User: The target is a DUF3820 family protein from Mucilaginibacter: MENITPNPQVLIDIVQTRMPYGKYKGTIIADIPISYLEWMAGKGFTKDKLGMLLSTTFEIKTNGLSEILFMVKKNLAQANKGSK
The starting binder is this nanobody: EVQLLESGGGEVQPGGSLRLSCAASGFISGVLLMSWYRQAPGKQREWVSTILSDGTTLYAESVKGRFTISRDNAKNTLYLQMSSLRAEDTAVYYCAKFSLPPSSSYGSYRLLGYWGQGTLVTVKP

Backbone model:
Amino acid sequence: MENITPNPQVLIDIVQTRMPYGKYKGTIIADIPISYLEWMAGKGFTKDKLGMLLSTTFEIKTNGLSEILFMVKKNLAQANKGSK
Amino acid sequence: EVQLLESGGGEVQPGGSLRLSCAASGFISGVLLMSWYRQAPGKQREWVSTILSDGTTLYAESVKGRFTISRDNAKNTLYLQMSSLRAEDTAVYYCAKFSLPPSSSYGSYRLLGYWGQGTLVTVKP
């Protein structure tokens, strides 16, 4: 099943979802250190929505895009959607 | 396979301006974001700017107010307008596009990156 979306919903989910278990339980996924994500990548991410959010976050951080997650979180806190 | 190609680099005096372009050879489905990076000699590659699929623009603090990212979807082209250039802006500039293809299985889901080969910007001392 193909899902194509024009908005960055995955980024929104990454900055709003809290880790449900483990060392970083309760931590927003975007705030999990890259070293922990790297360890999880070595074990393999789970085949569910949580695993997708974690693997995408890992790849975002390895590509030097961490500032994007901070700015997405900031924009959501300001509720400034659709102003263009 | 889709390839990205940067152009518009060159030598410029401090305080000058350049416009970089990034053309894609074809369509990339599911583009989440498009970015510019740069790498100065002896340094790690550094993020410069991003435009998200919804048009939101983001900038590194070191370039905010001086650089403007934009796109022309009809021409399938990403731009970086650089002004007030400084010696520390000297670098090879890379464009990148990142797609998140749809998947029926979360376990196969990953961010796909497409990179250009770079264009050199030199700000003379």
């Amino acid at each position: 099943m193909e899902n194509i979306t024009p908005n960055p919903q995955v980024l929104i989910d990454i900055v709003q979802t809290r880790m449900p278990y483990g060392k970083y339980k309760g931590t927003i996924i975007a705030d999990i250190p890259i070293s922990y994500l790297e360890w999880m990548a070595g074990k393999g991410f789970t085949k569910d929505k949580l695993g997708m959010l974690l693997s995408t976050t890992f790849e975002i951080k390895t590509n030097g895009l961490s500032e994007i997650l901070f700015m997405v979180k900031k924009n959501l806190a300001q509720a400034n959607k659709g102003s263009k | 396979e889709v390839q990205l190609l940067e152009s518009g680099g060159g030598e410029v005096q401090p305080g000058g301006s350049l416009r970089l372009s990034c053309a894609a050879s074809g369509f990339i489905s599911g583009v989440l974001l498009m970015s510019w990076y740069r790498q100065a000699p002896g340094k790690q590659r550094e993020w410069v700017s991003t435009i998200l699929s919804d048009g939101t623009t983001l900038y590194a603090e070191s370039v905010k107010g001086r650089f403007t990212i934009s796109r022309d979807n009809a021409k399938n082209t990403l731009y970086l307008q650089m002004s007030s250039l400084r010696a520390e802006d000297t670098a090879v500039y890379y464009c990148a596009k990142f797609s998140l293809p749809p998947s029926s299985s979360y376990g196969s889901y990953r961010l796909l990156g497409y990179w250009g080969q770079g264009t050199l910007v030199t700000v003379k001392p």
Where do they meet?

Advisor: The nanobody covers a mostly helical site. Its CDR1 and CDR2 meet the target's Pro6 to Leu11 stretch, CDR2 and the framework cover target Ile68, and CDR3 reaches target Met52, Glu59 and Leu65. Numbering is sequential along each chain, with no antibody scheme. All structures and outcomes here are computed, not measured.

User: What does T56D/P101D do?

Advisor: It is predicted to be tolerated, with no gain. The binder's Thr56 in CDR2 only grazes target Asn75, and Pro101 in CDR3 has no stable partner. Neither aspartate finds one, and binder Leu32 loses its contact with target Pro8. The starting design remains the template, meaning the best so far, on which each new design is built.

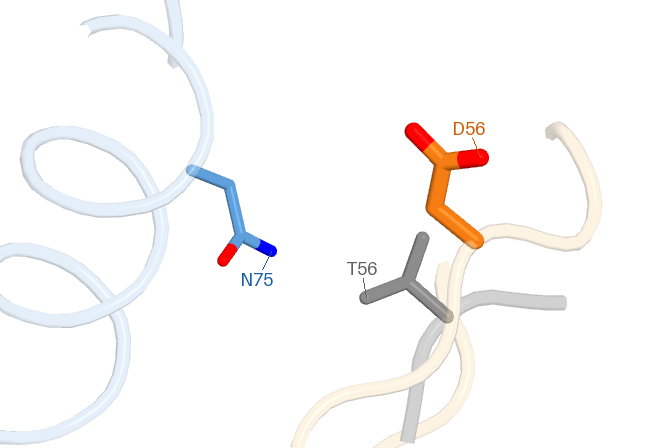
T56D near target Asn75, with the old side chain in gray, the new in orange and the target in blue. These views use one predicted model apiece and draw its polar contacts as dashes; the text counts only contacts that most of the models share.

User: And S103R?

Advisor: Computed binding is essentially unchanged, so the mutation is not kept. Neither serine nor arginine at this CDR3 position engages the target, which probably explains why the added charge matters little.

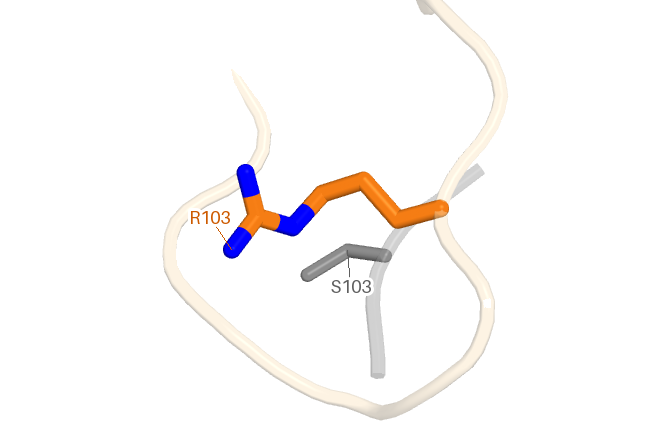
S103R, with no target residue near enough to draw.

User: How does L32R fare?

Advisor: It underperforms in silico. Leu32 in CDR1 rests against target Pro8, Val10 and Leu11, whereas the arginine design has no reliable binding mode. That nonpolar patch likely offers nothing to compensate a buried charge.

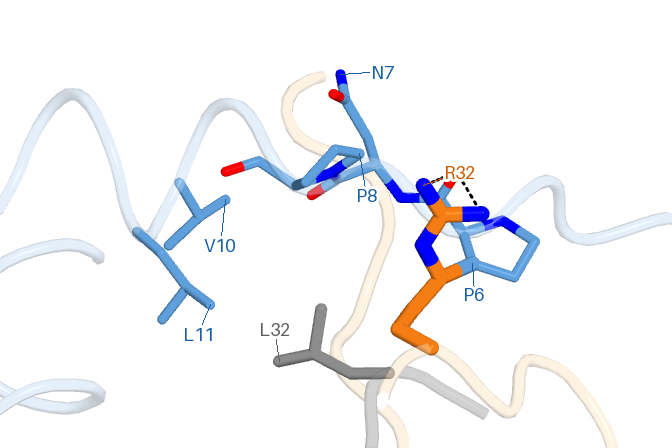
L32R beside target Pro8, Val10 and Leu11.

User: What about F98H/S108H?

Advisor: This pair is predicted to improve binding and becomes the template. In CDR3, Phe98 lies against target Asn63 and Leu65, and histidine retains only Leu65. Binder Ser108 has no lasting contact, while His108 just reaches target Ser55. Elsewhere, binder Leu58 picks up target Asn75, and binder Leu111 picks up target Asn63. Polar rings may suit these partly polar surroundings, but neither mutation can be credited alone.

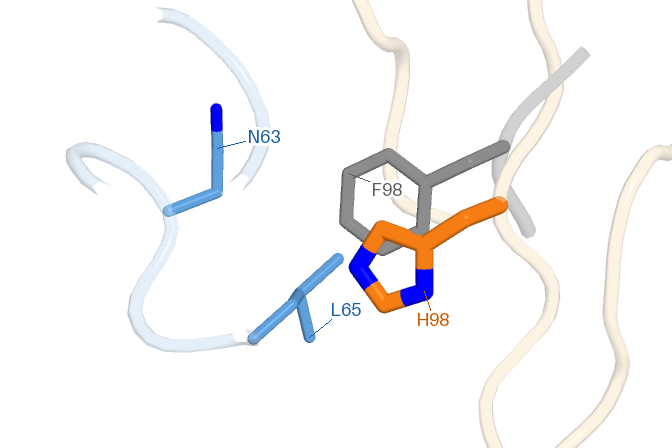
F98H next to target Asn63 and Leu65.

User: What happens with G107P?

Advisor: The predicted effect is neutral, and the template stays. Gly107 in CDR3 skims target Phe45, Thr46, Gly51 and Ser55. Proline settles against target Phe45 and Lys47 and makes a backbone hydrogen bond to Ser55, while binder His98 gains target Asn63. The contacts do not explain why these additions bring no benefit.

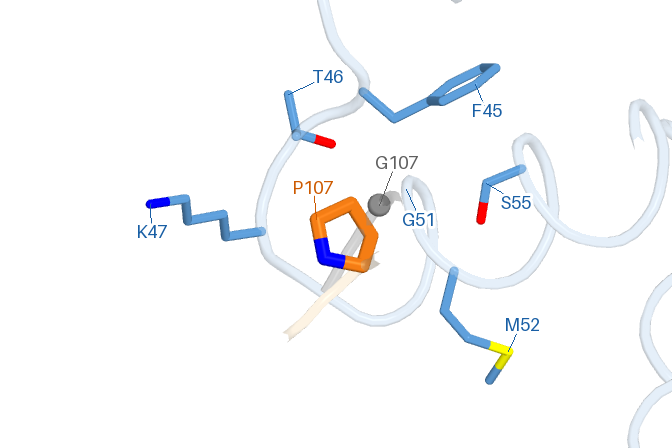
G107P among target Phe45, Lys47 and Ser55.

User: And I28N/L32M?

Advisor: Computed binding goes down. In CDR1, Ile28 brushes target Asn3 and Leu32 sits on target Pro6, Val10 and Leu11; neither replacement holds a contact. Binder Val31 and Leu100 take up contacts on that patch, but binder Ser53, Tyr106 and Tyr109 lose packing elsewhere. Flexible methionine may fit less well than branched leucine, though I28N could contribute.

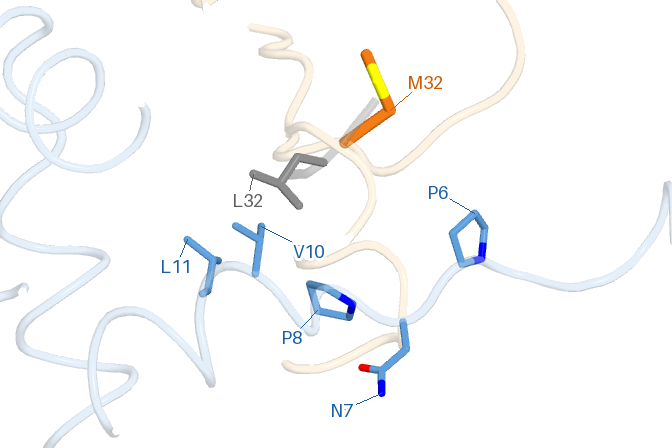
L32M facing target Pro6, Val10 and Leu11.

User: What does L111F do?

Advisor: It is predicted to be severely damaging. Leu111 in CDR3 nestles against target Glu59, Ile60 and Asn63, with a backbone hydrogen bond to Glu59. Phenylalanine trades Asn63 for target Leu65 and loses that bond. Binder Trp47, Ser53 and Tyr106 also lose packing, suggesting that the larger ring shifts the whole interface.

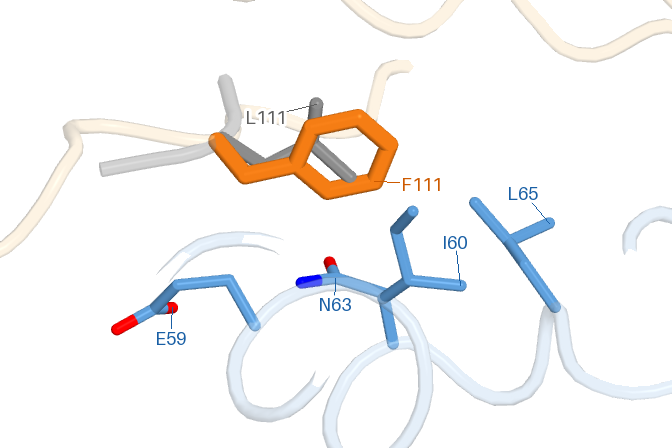
L111F against target Glu59, Ile60, Asn63 and Leu65.

User: How about G30N/V31I?

Advisor: The design is about level with the template in silico and is not adopted. Gly30 in CDR1 forms a backbone-to-backbone hydrogen bond with target Ile4, which asparagine exchanges for packing against target Pro6. Binder residue 31 stays marginal as either valine or isoleucine, and binder Ser53 loses target Thr5. The gains and losses may roughly cancel.

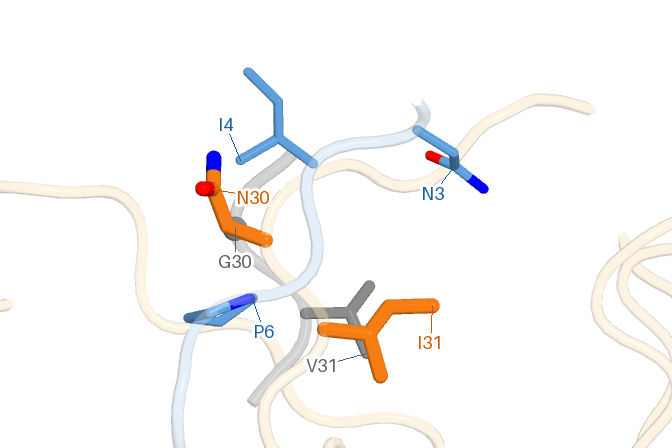
G30N/V31I alongside target Asn3, Ile4 and Pro6.

User: And G30E/S53R?

Advisor: The predicted effect is strongly negative. In the template, binder Gly30 bonds to target Ile4, while Ser53 in CDR2 touches target Thr5 and hydrogen-bonds to the backbone of Pro6. The new design cannot be placed with confidence. Long, charged side chains may not fit so close to the target's backbone, but either mutation could be responsible.

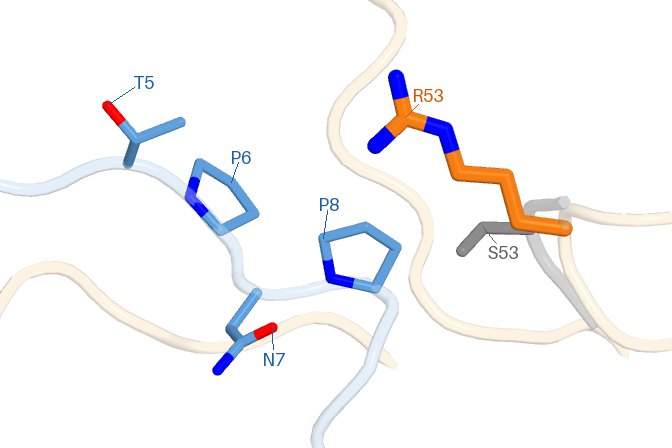
S53R by target Thr5, Pro6, Asn7 and Pro8.

User: What comes of L52R/H98M?

Advisor: Computed binding drops sharply. Leu52 in CDR2 normally covers target Leu11, and His98 in CDR3 covers target Leu65; with both replaced, no convincing complex emerges. A charge against Leu11 is a plausible cause, although the methionine's share is unknown.

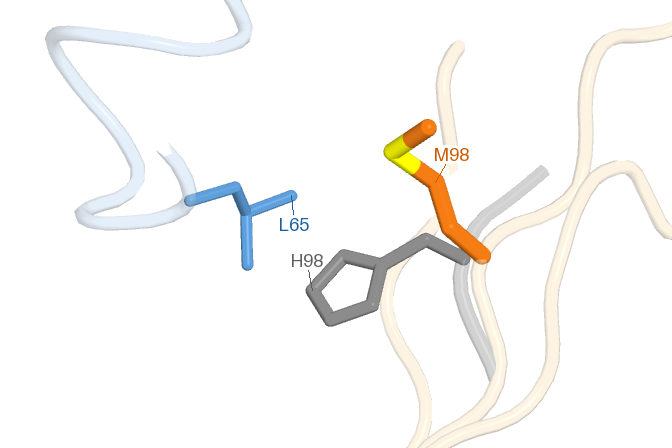
H98M near target Leu65, with the variant overlaid on the template's pose.

User: What about G30N/L33F?

Advisor: These CDR1 mutations are predicted to be tolerated, without displacing the template. Binder Leu33 contacts target Ile68, and phenylalanine extends to Leu11 and Leu65 as well, while binder Leu100 gains target Thr56. However, binder Asn30 gives up the bond to target Ile4 and only grazes Pro6. Binder Trp47 also loses target Glu67 and Ile68, and binder Ser53 loses target Thr5, so packing seems mostly redistributed.

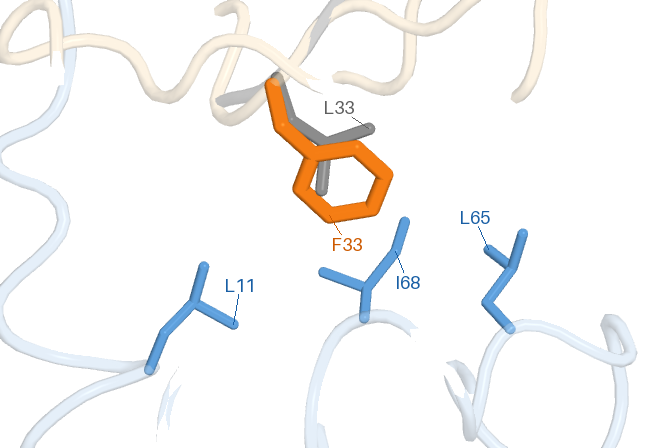
L33F amid target Leu11, Leu65 and Ile68.

User: How does V31S/L32R do?

Advisor: It underperforms by a wide margin in silico. Binder Val31 only skirts target Asn3 to Pro6, but binder Leu32 is seated on target Pro6, Val10 and Leu11. Without them, the nanobody has no dependable placement. Arginine is the likelier culprit, since it is also unfavorable alone on the starting design.

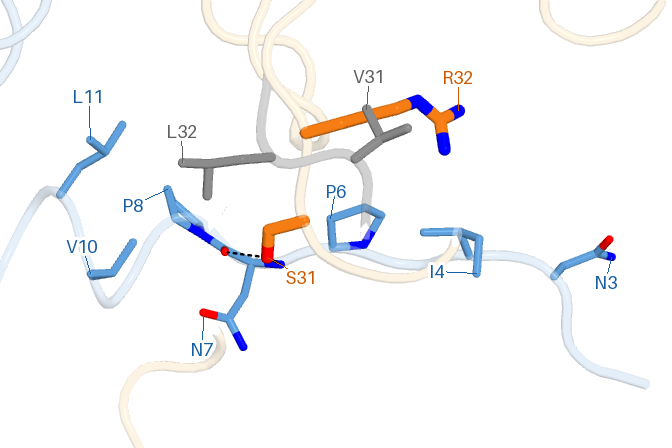
V31S/L32R near target Ile4, Pro6, Val10 and Leu11.

User: And F27Y/L111F?

Advisor: The pair is predicted to impair binding. Phe27 in CDR1 leans on target Asn3, a contact that tyrosine does not sustain. Binder Phe111 again reaches target Leu65 while losing Asn63 and the backbone bond to Glu59. New contacts from binder Tyr37, Arg45 and Leu100 apparently fall short of compensating. This agrees with L111F alone, and leaves the role of F27Y uncertain.

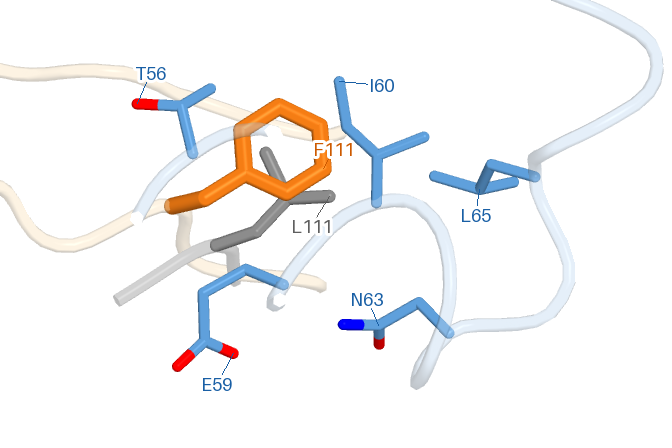
L111F surrounded by target Thr56, Glu59, Ile60, Asn63 and Leu65.

User: What does H98D do?

Advisor: Computed binding falls steeply. His98 in CDR3 lies against target Leu65, and aspartate leaves the complex without a trustworthy arrangement. Both phenylalanine and histidine are accommodated here, so a ring probably covers that leucine in a way a short, charged group cannot.

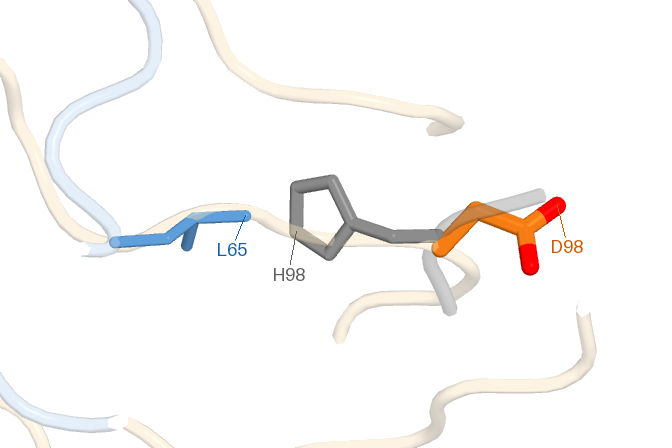
H98D beside target Leu65, with the variant superimposed on the template's pose.

User: How about L100W?

Advisor: It outperforms the template in silico and takes its place. Leu100 in CDR3 hardly reaches target Thr56. Tryptophan spans target Pro6, Val10, Met52 and Thr56, and hydrogen-bonds to Thr56. Its large ring appears to fill space that leucine leaves open, offering both a nonpolar surface and a hydrogen-bond donor. Binder His108 also gains packing and a hydrogen bond with target Glu59, and binder His98 gains target Asn63, although binder Ser53 loses target Thr5.

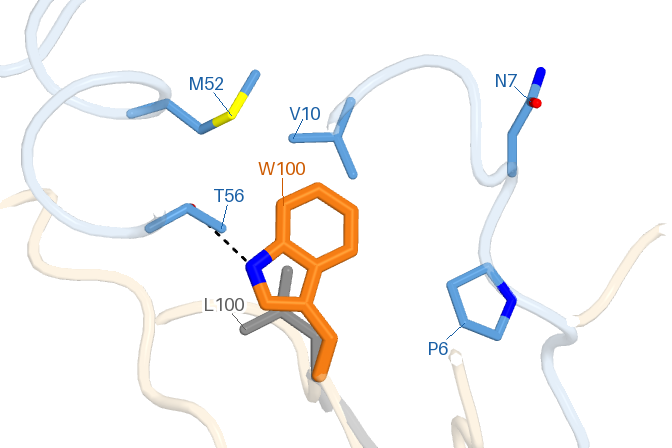
L100W with target Pro6, Val10, Met52 and Thr56.

User: What happens with L32Y?

Advisor: It is predicted to impair binding greatly. Binder Leu32 now fits against target Pro6, Pro8, Val10 and Leu11, while the tyrosine design finds no well-defined position. The ring and its hydroxyl are probably too bulky or polar for this patch. Together with the arginine and methionine designs, this suggests that shape matters here as well as hydrophobicity.

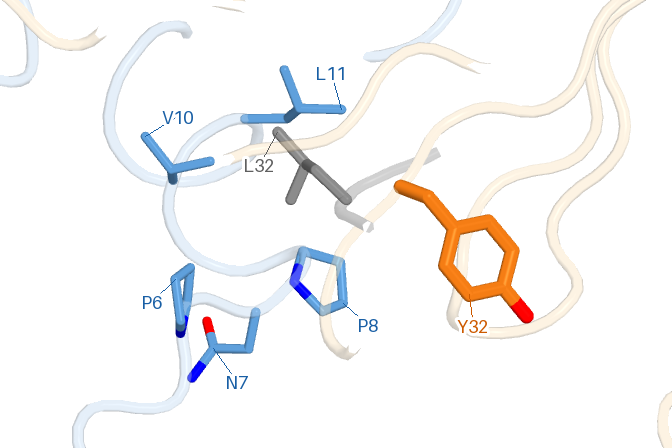
L32Y at target Pro6, Pro8, Val10 and Leu11.

User: And L33I/L58K?

Advisor: The predicted effect is large and negative. Leu33 in CDR1 lightly touches target Leu65 and Ile68, and Leu58 in CDR2 rests on target Met71. With the mutations, the binding mode is too uncertain to assign contacts. Lysine may put a charge against nonpolar Met71, or isoleucine's branching may disturb CDR1; the two cannot be separated.

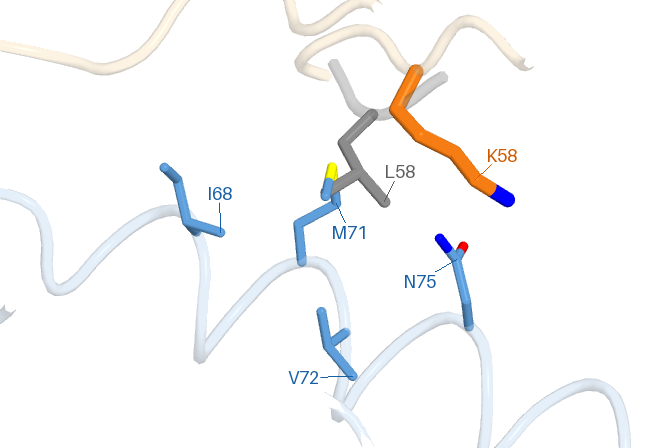
L58K near target Ile68, Met71, Val72 and Asn75.

User: Which design is best overall?

Advisor: The one carrying F98H/L100W/S108H, which far outperforms the start in silico and has a confidently predicted interface.
Its sequence is: EVQLLESGGGEVQPGGSLRLSCAASGFISGVLLMSWYRQAPGKQREWVSTILSDGTTLYAESVKGRFTISRDNAKNTLYLQMSSLRAEDTAVYYCAKHSWPPSSSYGHYRLLGYWGQGTLVTVKP

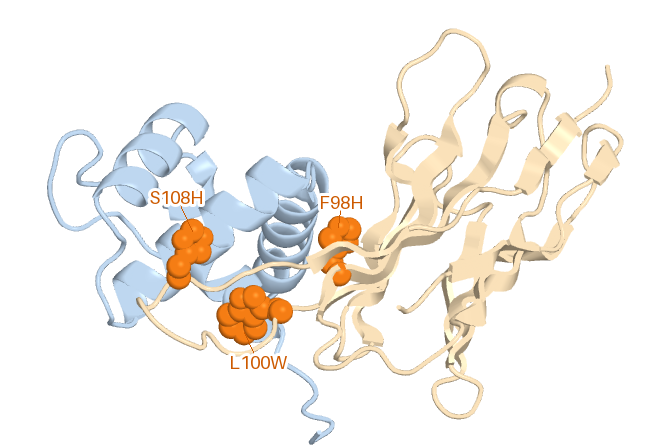
The whole final complex, with the target in pale blue, the binder in pale orange and the F98H/L100W/S108H side chains as orange spheres.

User: What does this target want from a binder?

Advisor: The predictions favor a CDR3 with rings that can both pack and hydrogen-bond. The clearest case is binder Trp100, which bridges target Pro6 and Val10 to Met52 and Thr56. Binder His98 and His108 are favored as a pair, the first on target Asn63 and Leu65, the second on target Phe45, Ser55, Phe58 and Glu59.

They also favor leucine at binder position 32, against the target's Pro6 to Leu11 patch, and at 111, where the backbone bonds to target Glu59 and Asn63. Around these, the modelled interface uses binder Leu52 on target Pro8 and Leu11, a small Ser53 bonded to the target backbone, and binder Trp47, Thr50 and Leu58 over target Ile68 and Met71. Charges appear where they have partners, in salt bridges from binder Glu61 to target Lys74 and from binder Arg110 to target Glu59.

The predictions disfavor arginine or tyrosine at binder position 32, aspartate at 98 and phenylalanine at 111. Charges at 30, 52, 53 and 58 are suspect too, though each is seen only in a double mutant. Charges at binder positions with little target contact, such as 56, 101 and 103, are predicted to be tolerated but bring no gain.